# Binder mutations against iron superoxide dismutase

The target is Superoxide dismutase [Fe].

Target sequence: AFELPSLPYAIDALEPHISKETLEFHHGKHHNTYVVKLNGLIPGTKFENKSLEEIVCSSDGGVFNNAAQIWNHTFYWNSLSPNGGGAPTGAVADAINAKWGSFDAFKEALNDKAVNNFGSSWTWLVKLADGSLDIVNTSNAATPLTDDGVTPILTVDLWEHAYYIDYRNVRPDYLKGFWSLVNWEFANANFA

Starting binder: QWSDADHKEYAEVLMDMGAYDELNDFKEAQVKAMGAEQVSELTPEQLRELVRLMREEFARFQQ

Predicted complex (target, then binder):
């Protein structure tokens, strides 16, 4: 059976950008509910002894939805850091500059993708098979983890449950908070 | 313009239905049926109707 992964930081560590109350619901209730649902679906199936990533990449329907949401949310928590934010460093910074010319241009491109990503969705920084970066949107539980040759680097959760307590319907303000929290160490580890 | 109470009611239903992704599909269908692409485009009256519909659907889903 899968267990709810621990947050990589204290439940109030992302304040003032993402509240403790948000994490109590988003991690404690929502992320946990996906875990509970997946554990209810997989006994007696071919997925019973598969890893989470194996399930995400080989399933459909409710099994896929719950497995992918577990994976996406774990990836999201690691995409944030209480010591994050600021300008990128390392190989990711070089790749951002190569693709968009500057960090500011990259931020503008990601913000635009995210603001125009209507509905319940995720926006991702990914590494393509040729080593270049790209910004992609996915709907609902969909994830670039399932795309051959594509490596997820960072994500931002655009489901309203991620930000509505703190920001109401003002997604651009949530994104400002995201940029104060982005975990460039995690990004560089994924890029490698 | 949405009132504080409108925002609170919508937030409560979002937090209750979080991780029930099929209820999210229902929500998005209702928003489109009201002539909008996203919830933020709804009038206060449309938002209150959306909240009512979501609560009703969530209750049926739990049966």
């Amino acid at each position: 059976a899968f267990e709810l992964p621990s947050l990589p930081y204290a439940i109030d560590a992302l304040e003032p950008h993402i509240s403790k109350e948000t994490l109590e619901f988003h991690h404690g209730k929502h992320h946990n509910t996906y875990v509970v649902k997946l554990n209810g679906l997989i006994p007696g199936t071919k997925f019973e002894n598969k890893s989470l990533e194996e399930i995400v990449c080989s399933s459909d329907g409710g099994v896929f939805n719950n497995a992918a949401q577990i994976w996406n949310h774990t990836f999201y928590w690691n995409s944030l850091s209480p010591n994050g934010g600021g300008a990128p460093t390392g190989a990711v910074a070089d790749a951002i500059n190569a693709k968009w010319g500057s960090f500011d241009a990259f931020k503008e491109a990601l913000n635009d993708k995210a603001v125009n990503n209507f509905g319940s969705s995720w926006t991702w920084l990914v590494k393509l098979a040729d080593g270049s970066l790209d910004i992609v949107n996915t709907s609902n539980a969909a994830t670039p983890l399932t795309d051959d040759g594509v490596t997820p680097i960072l994500t931002v959760d655009l489901w309203e449950h991620a930000y509505y307590i703190d920001y109401r319907n003002v997604r651009p303000d949530y994104l400002k908070g995201f940029w104060s929290l982005v975990n460039w160490e995690f990004a560089n580890a994924n890029f490698a | 313009q949405w009132s504080d109470a409108d925002h609170k009611e919508y937030a409560e239903v979002l937090m209750d239905m979080g991780a029930y992704d099929e209820l999210n599909d229902f929500k998005e269908a209702q928003v489109k049926a009201m002539g909008a692409e996203q919830v933020s485009e709804l009038t206060p009256e449309q938002l209150r109707e959306l909240v009512r519909l979501m609560r009703e659907e969530f209750a049926r889903f739990q049966q």

All structures and binding changes here are computed predictions, and none has been confirmed by measurement.

## Helix 1 and the loops

Design 1. Binder Met15, in helix 1, rests against target Phe25, His161 and Ile165, and its backbone hydrogen-bonds to His30. What does Met15Phe do?

Result: The predicted effect is strongly negative. The ring keeps those neighbors, but the backbone bond moves to target Lys29, and binder Ala19 loses target Tyr34 and Lys37. A rigid ring probably fits this site poorly.

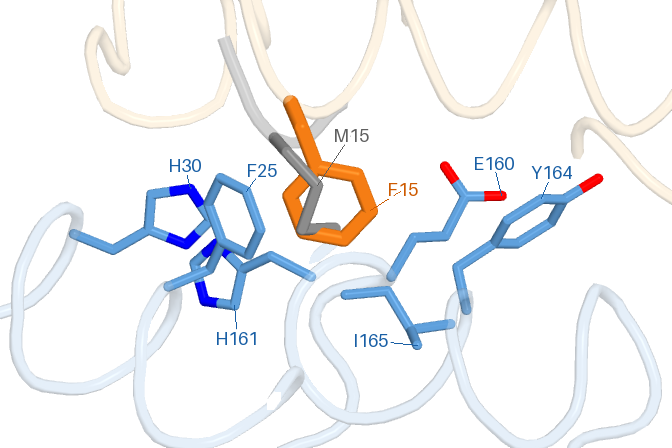
Met15Phe near target Phe25, His30, His161 and Ile165, with the old side chain gray, the new one orange and target residues blue. In every panel, a dashed line is a polar contact in that particular model; some don't hold up in repeat predictions, and the text doesn't count them.

Design 2. Binder loop residue Gln38 lies against target Phe118, while Ser40 grazes target Asn169. How does Gln38Glu + Ser40Asp fare?

Result: The pair is predicted to be neutral. Glu38 adds a hydrogen bond to the target's Gly119 backbone and Asp40 settles against Asn169, without evident benefit.

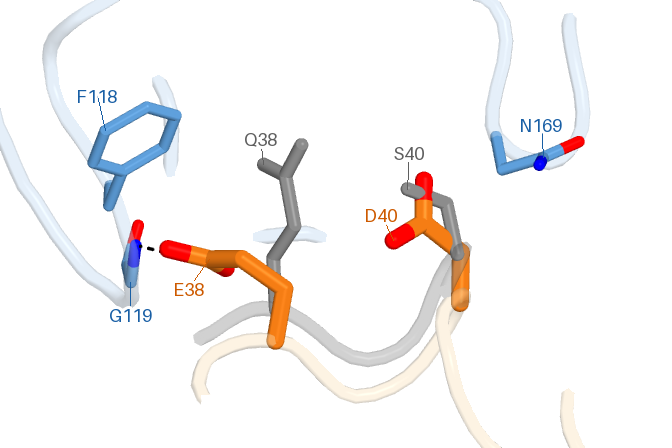
Gln38Glu + Ser40Asp with target Phe118, Gly119 and Asn169.

Design 3. Trp2, in the binder's N-terminal loop, only brushes target Tyr164 and Asn169. Does Trp2Phe matter?

Result: It is predicted to bind better and becomes the parent sequence, the best so far and the basis for comparison. Phe2 makes equally little contact. Binder His7 gains packing on target Tyr164 and Glu28 a bond to target Ser120, but other hydrogen bonds disappear, so the cause is unclear.

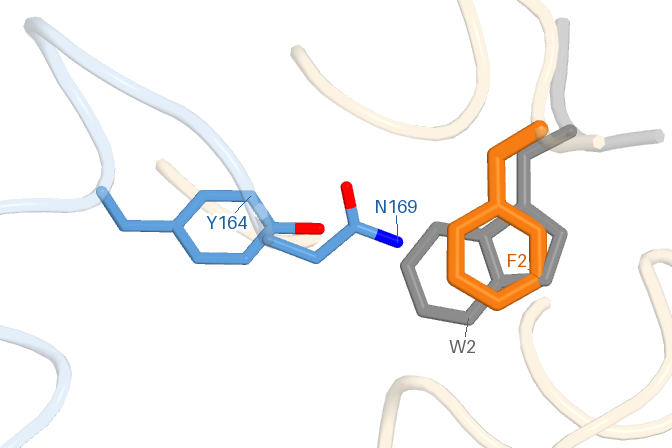
Trp2Phe with target Tyr164 and Asn169.

Design 4. Binder Tyr10, in helix 1, hydrogen-bonds to target Glu160 and packs against both it and Tyr164. What follows from Tyr10Leu?

Result: The design comes out behind in the prediction. Leucine retains only Tyr164, and binder Asp21 loses target Asn65. These losses may matter in combination, despite new contacts elsewhere.

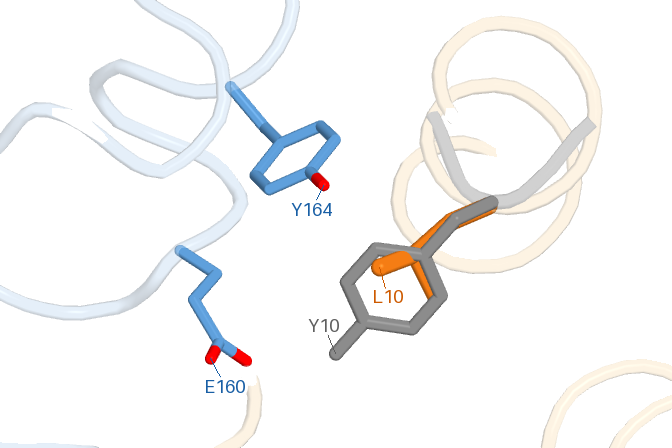
Tyr10Leu with target Glu160 and Tyr164.

Design 5. In the binder loop after helix 2, Glu37 touches target Phe118 and Val39 touches target Glu160. What does Glu37Arg + Val39Ser do?

Result: The pair is predicted to be beneficial and is carried into the parent sequence. Arg37 stays on Phe118, Ser39 hydrogen-bonds to Glu160, and binder Gln38 gains a bond to the target's Gly119 backbone. A hydroxyl plausibly suits a carboxylate better than valine does, though neither mutation can be credited alone.

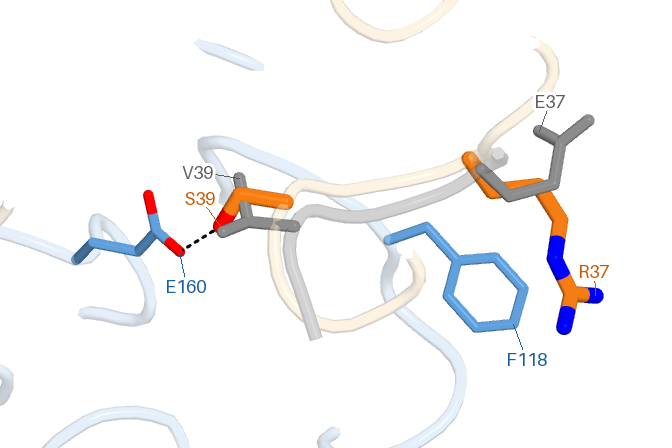
Glu37Arg + Val39Ser with target Phe118 and Glu160.

## Around target Tyr164

Design 6. Binder Tyr10 still contacts target Glu160 and Tyr164. How does Tyr10Met compare?

Result: The prediction is essentially unchanged. Methionine, like leucine, keeps only Tyr164, so the tyrosine's hydrogen bond seems dispensable here, perhaps because binder Ser39 now also bonds to Glu160.

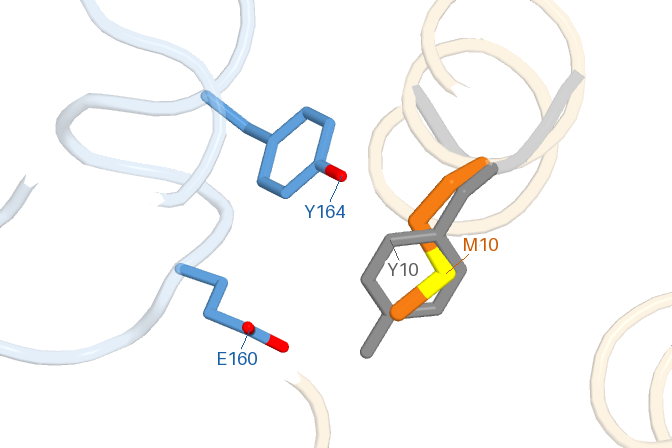
Tyr10Met with target Glu160 and Tyr164.

Design 7. Binder Phe2 sits at the fringe of target Tyr164 and Asn169. What about Phe2Leu?

Result: It is predicted to be neutral. Leucine is just as peripheral, suggesting that no aromatic ring is needed.

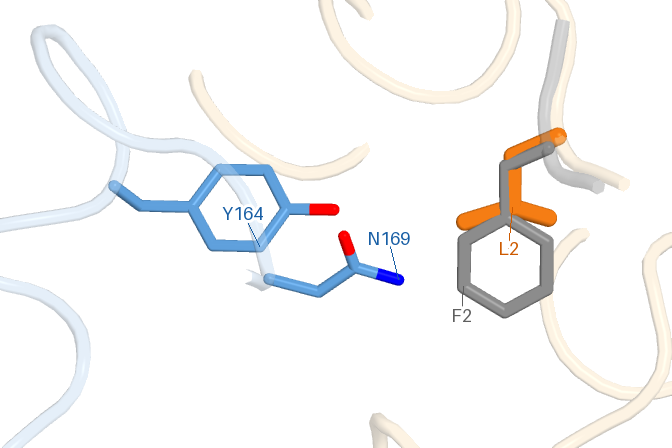
Phe2Leu with target Tyr164 and Asn169.

Design 8. Binder Leu14, in helix 1, leans on target Glu160 and Tyr164. What is the effect of Leu14Met?

Result: The design ties with the parent sequence in the prediction. Methionine keeps both contacts and reaches target His161. Either hydrophobic side chain apparently fills the space adequately.

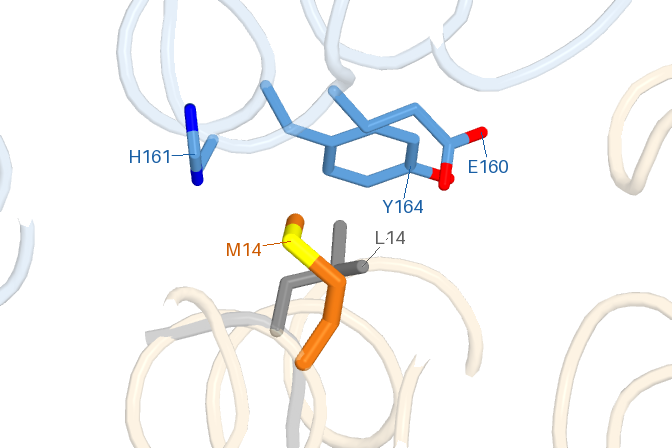
Leu14Met with target Glu160, His161 and Tyr164.

## Contacts along both helices

Design 9. Binder Tyr10 engages target Glu160 and Tyr164, and Asp21, in helix 2, hydrogen-bonds to target Asn65. How does Tyr10Leu + Asp21Glu fare?

Result: The predicted effect is negligible. Leu10 again loses Glu160, but Glu21 holds Asn65. That retained bond, or the presence of binder Ser39, may explain the contrast with design 4.

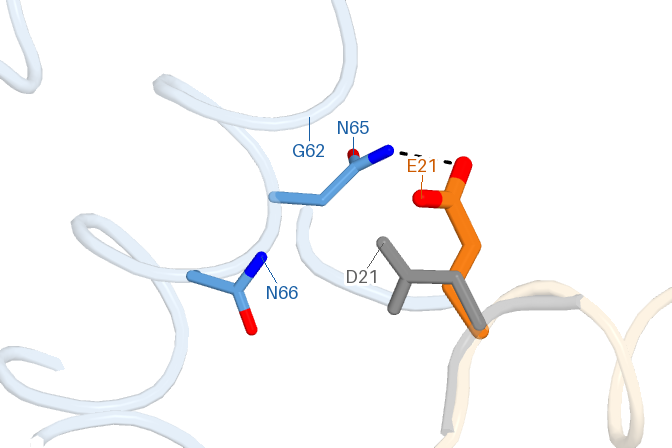
Asp21Glu with target Gly62, Asn65 and Asn66.

Design 10. Binder His7, in helix 1, hydrogen-bonds to target Tyr164 and packs against it and Arg168. Binder Asn24, in helix 2, bonds to target Ser120 and Asn140 and touches Trp159. What does His7Leu + Asn24Gln do?

Result: It is predicted to bind worse. Leu7 keeps only Arg168 and Gln24 only Trp159. Leucine's side chain cannot hydrogen-bond and glutamine may be too long, so either could be responsible.

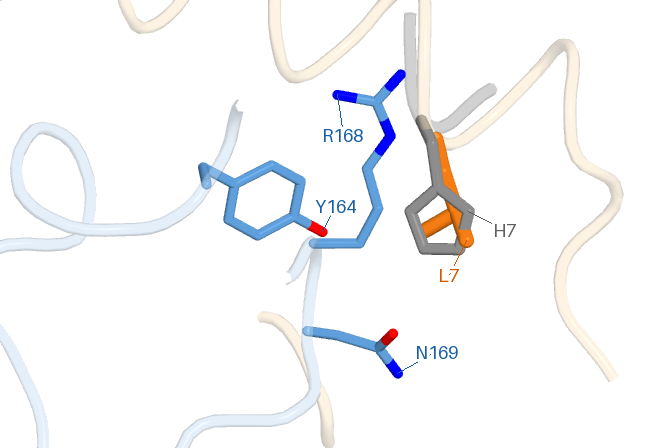
His7Leu with target Tyr164, Arg168 and Asn169.

Design 11. Binder Leu14 contacts target Glu160 and Tyr164, while Asp21 bonds to target Asn65. What comes of Leu14Met + Asp21Gln?

Result: The pair is predicted to be neutral. Met14 touches only Glu160, and Gln21 bonds to target Asn140 instead. Position 21 seems able to trade polar partners and do without its charge.

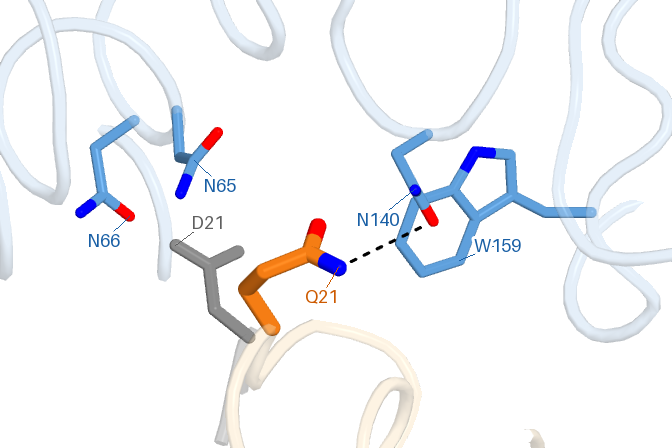
Asp21Gln with target Asn65, Asn66, Asn140 and Trp159.

## The connecting loop and helix 1

Design 12. Binder Ala19, between helices 1 and 2, nestles against target His30, Thr33 and Tyr34. Binder Arg37 lies on target Phe118. How does Ala19Gly + Arg37Lys compare?

Result: The prediction hardly moves. Gly19 makes only glancing contacts, while Lys37 stays on Phe118. New contacts from binder Gly18 to target His30 and Asp21 to target Tyr34 may offset the losses.

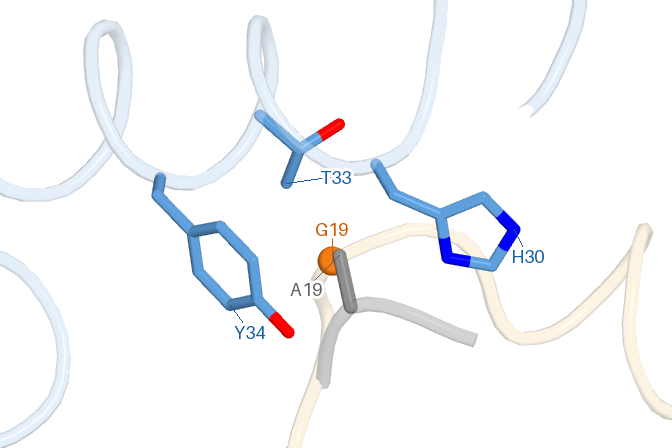
Ala19Gly with target His30, Thr33 and Tyr34.

Design 13. Starting from those same contacts of binder Ala19 and Arg37, what does Ala19Lys + Arg37Met do?

Result: The design comes out far behind in the prediction, and the binder cannot be placed reliably. A long, charged lysine may not fit alanine's niche, although a contribution from Met37 cannot be excluded.

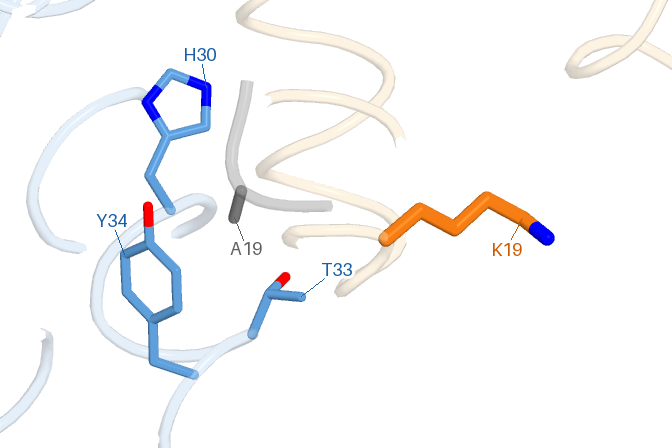
Ala19Lys laid onto the parent sequence's pose, with target His30, Thr33 and Tyr34.

Design 14. Binder loop residue Gly18 hydrogen-bonds through its backbone to target His161. What happens with Gly18Ile?

Result: It is predicted to be neutral. Isoleucine packs against target Phe25, Lys29, His30 and His161, and its backbone bonds to His30. Binder Met15 loses its own bond to His30 and Asp16 its salt bridge to Lys29, so gains and losses may cancel.

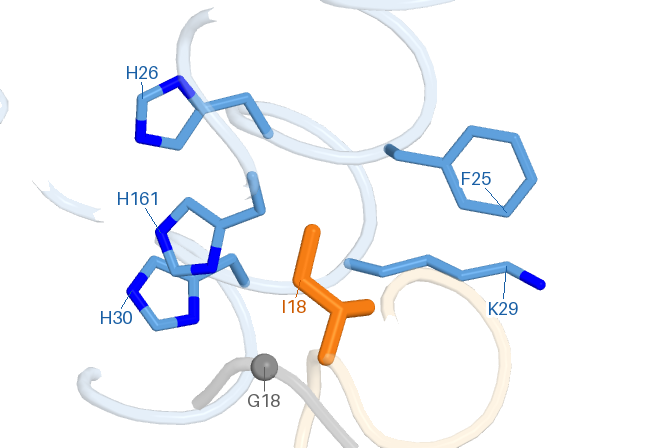
Gly18Ile with target Phe25, Lys29, His30 and His161.

Design 15. Binder His7 bonds to target Tyr164 and touches Arg168. What does His7Ala do?

Result: The predicted effect is negative. Alanine keeps only Arg168, and binder Asp16 loses its salt bridge to target Lys29. Both replacements of His7 give up Tyr164, suggesting that this contact matters.

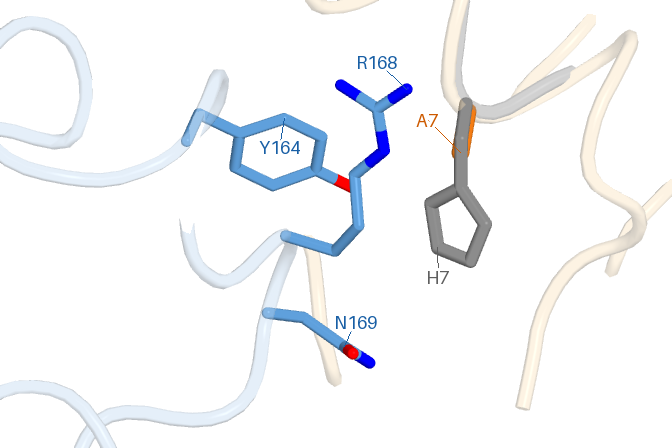
His7Ala with target Tyr164, Arg168 and Asn169.

Design 16. In the binder's helix 1, Lys8 has no lasting target contact, while Met15 packs against target Phe25, His161 and Ile165. How does Lys8Arg + Met15Gln fare?

Result: It is predicted to bind about as well as the parent sequence. Arg8 grazes target Arg168, and Gln15 keeps Phe25 and Ile165. Its backbone bond shifts to target Lys29, just as with phenylalanine, so ring bulk is the likelier problem in design 1.

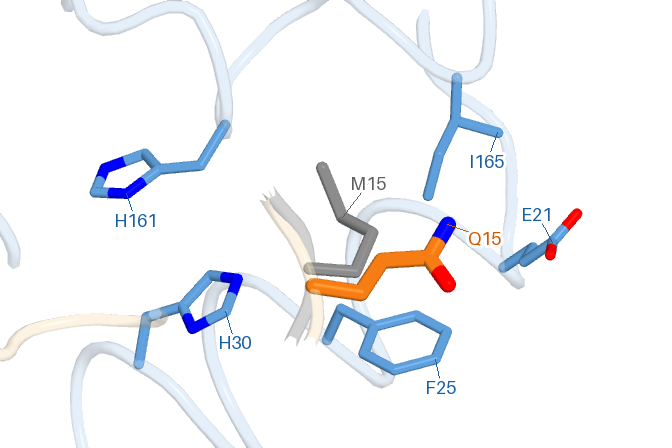
Met15Gln with target Phe25, His30, His161 and Ile165.

## What the target wants from a binder

The best is design 5, carrying Trp2Phe + Glu37Arg + Val39Ser. It is predicted to bind far better than the starting binder, with a confidently modelled interface.

Final binder: QFSDADHKEYAEVLMDMGAYDELNDFKEAQVKAMGARQSSELTPEQLRELVRLMREEFARFQQ

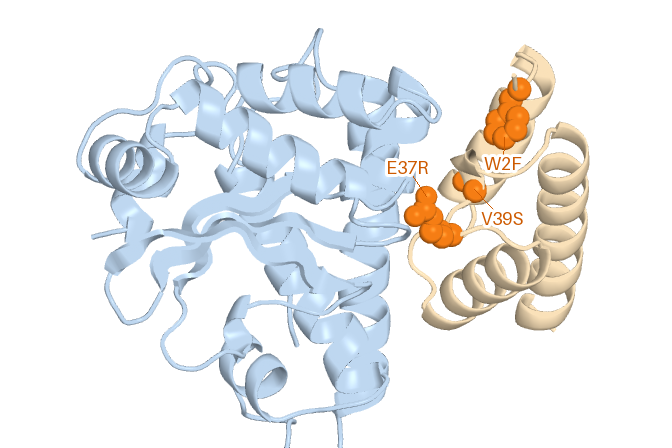
The final complex, with the target pale blue, the binder pale orange and side chains that differ from the start as orange spheres.

In binder helix 1, the predictions favor His7 bonded to target Tyr164, with tyrosine or methionine at 10 and leucine or methionine at 14 packing nearby. Position 15 suits a flexible, unbranched side chain against target Phe25 and Ile165.

In the connecting loop, they favor a small residue at 19, while 18 accepts isoleucine. In helix 2, position 21 tolerates several polar side chains, and Asn24 is best kept for its bonds to target Ser120 and Asn140, though it is never changed alone. Beyond that helix, Arg37 on target Phe118 and Ser39 bonded to target Glu160 are favored together. At peripheral position 2, phenylalanine or leucine is preferred to tryptophan.

The predictions argue against phenylalanine at 15, removing His7 and combining Lys19 with Met37. Leucine at 10 is a risk that depends on the surrounding sequence.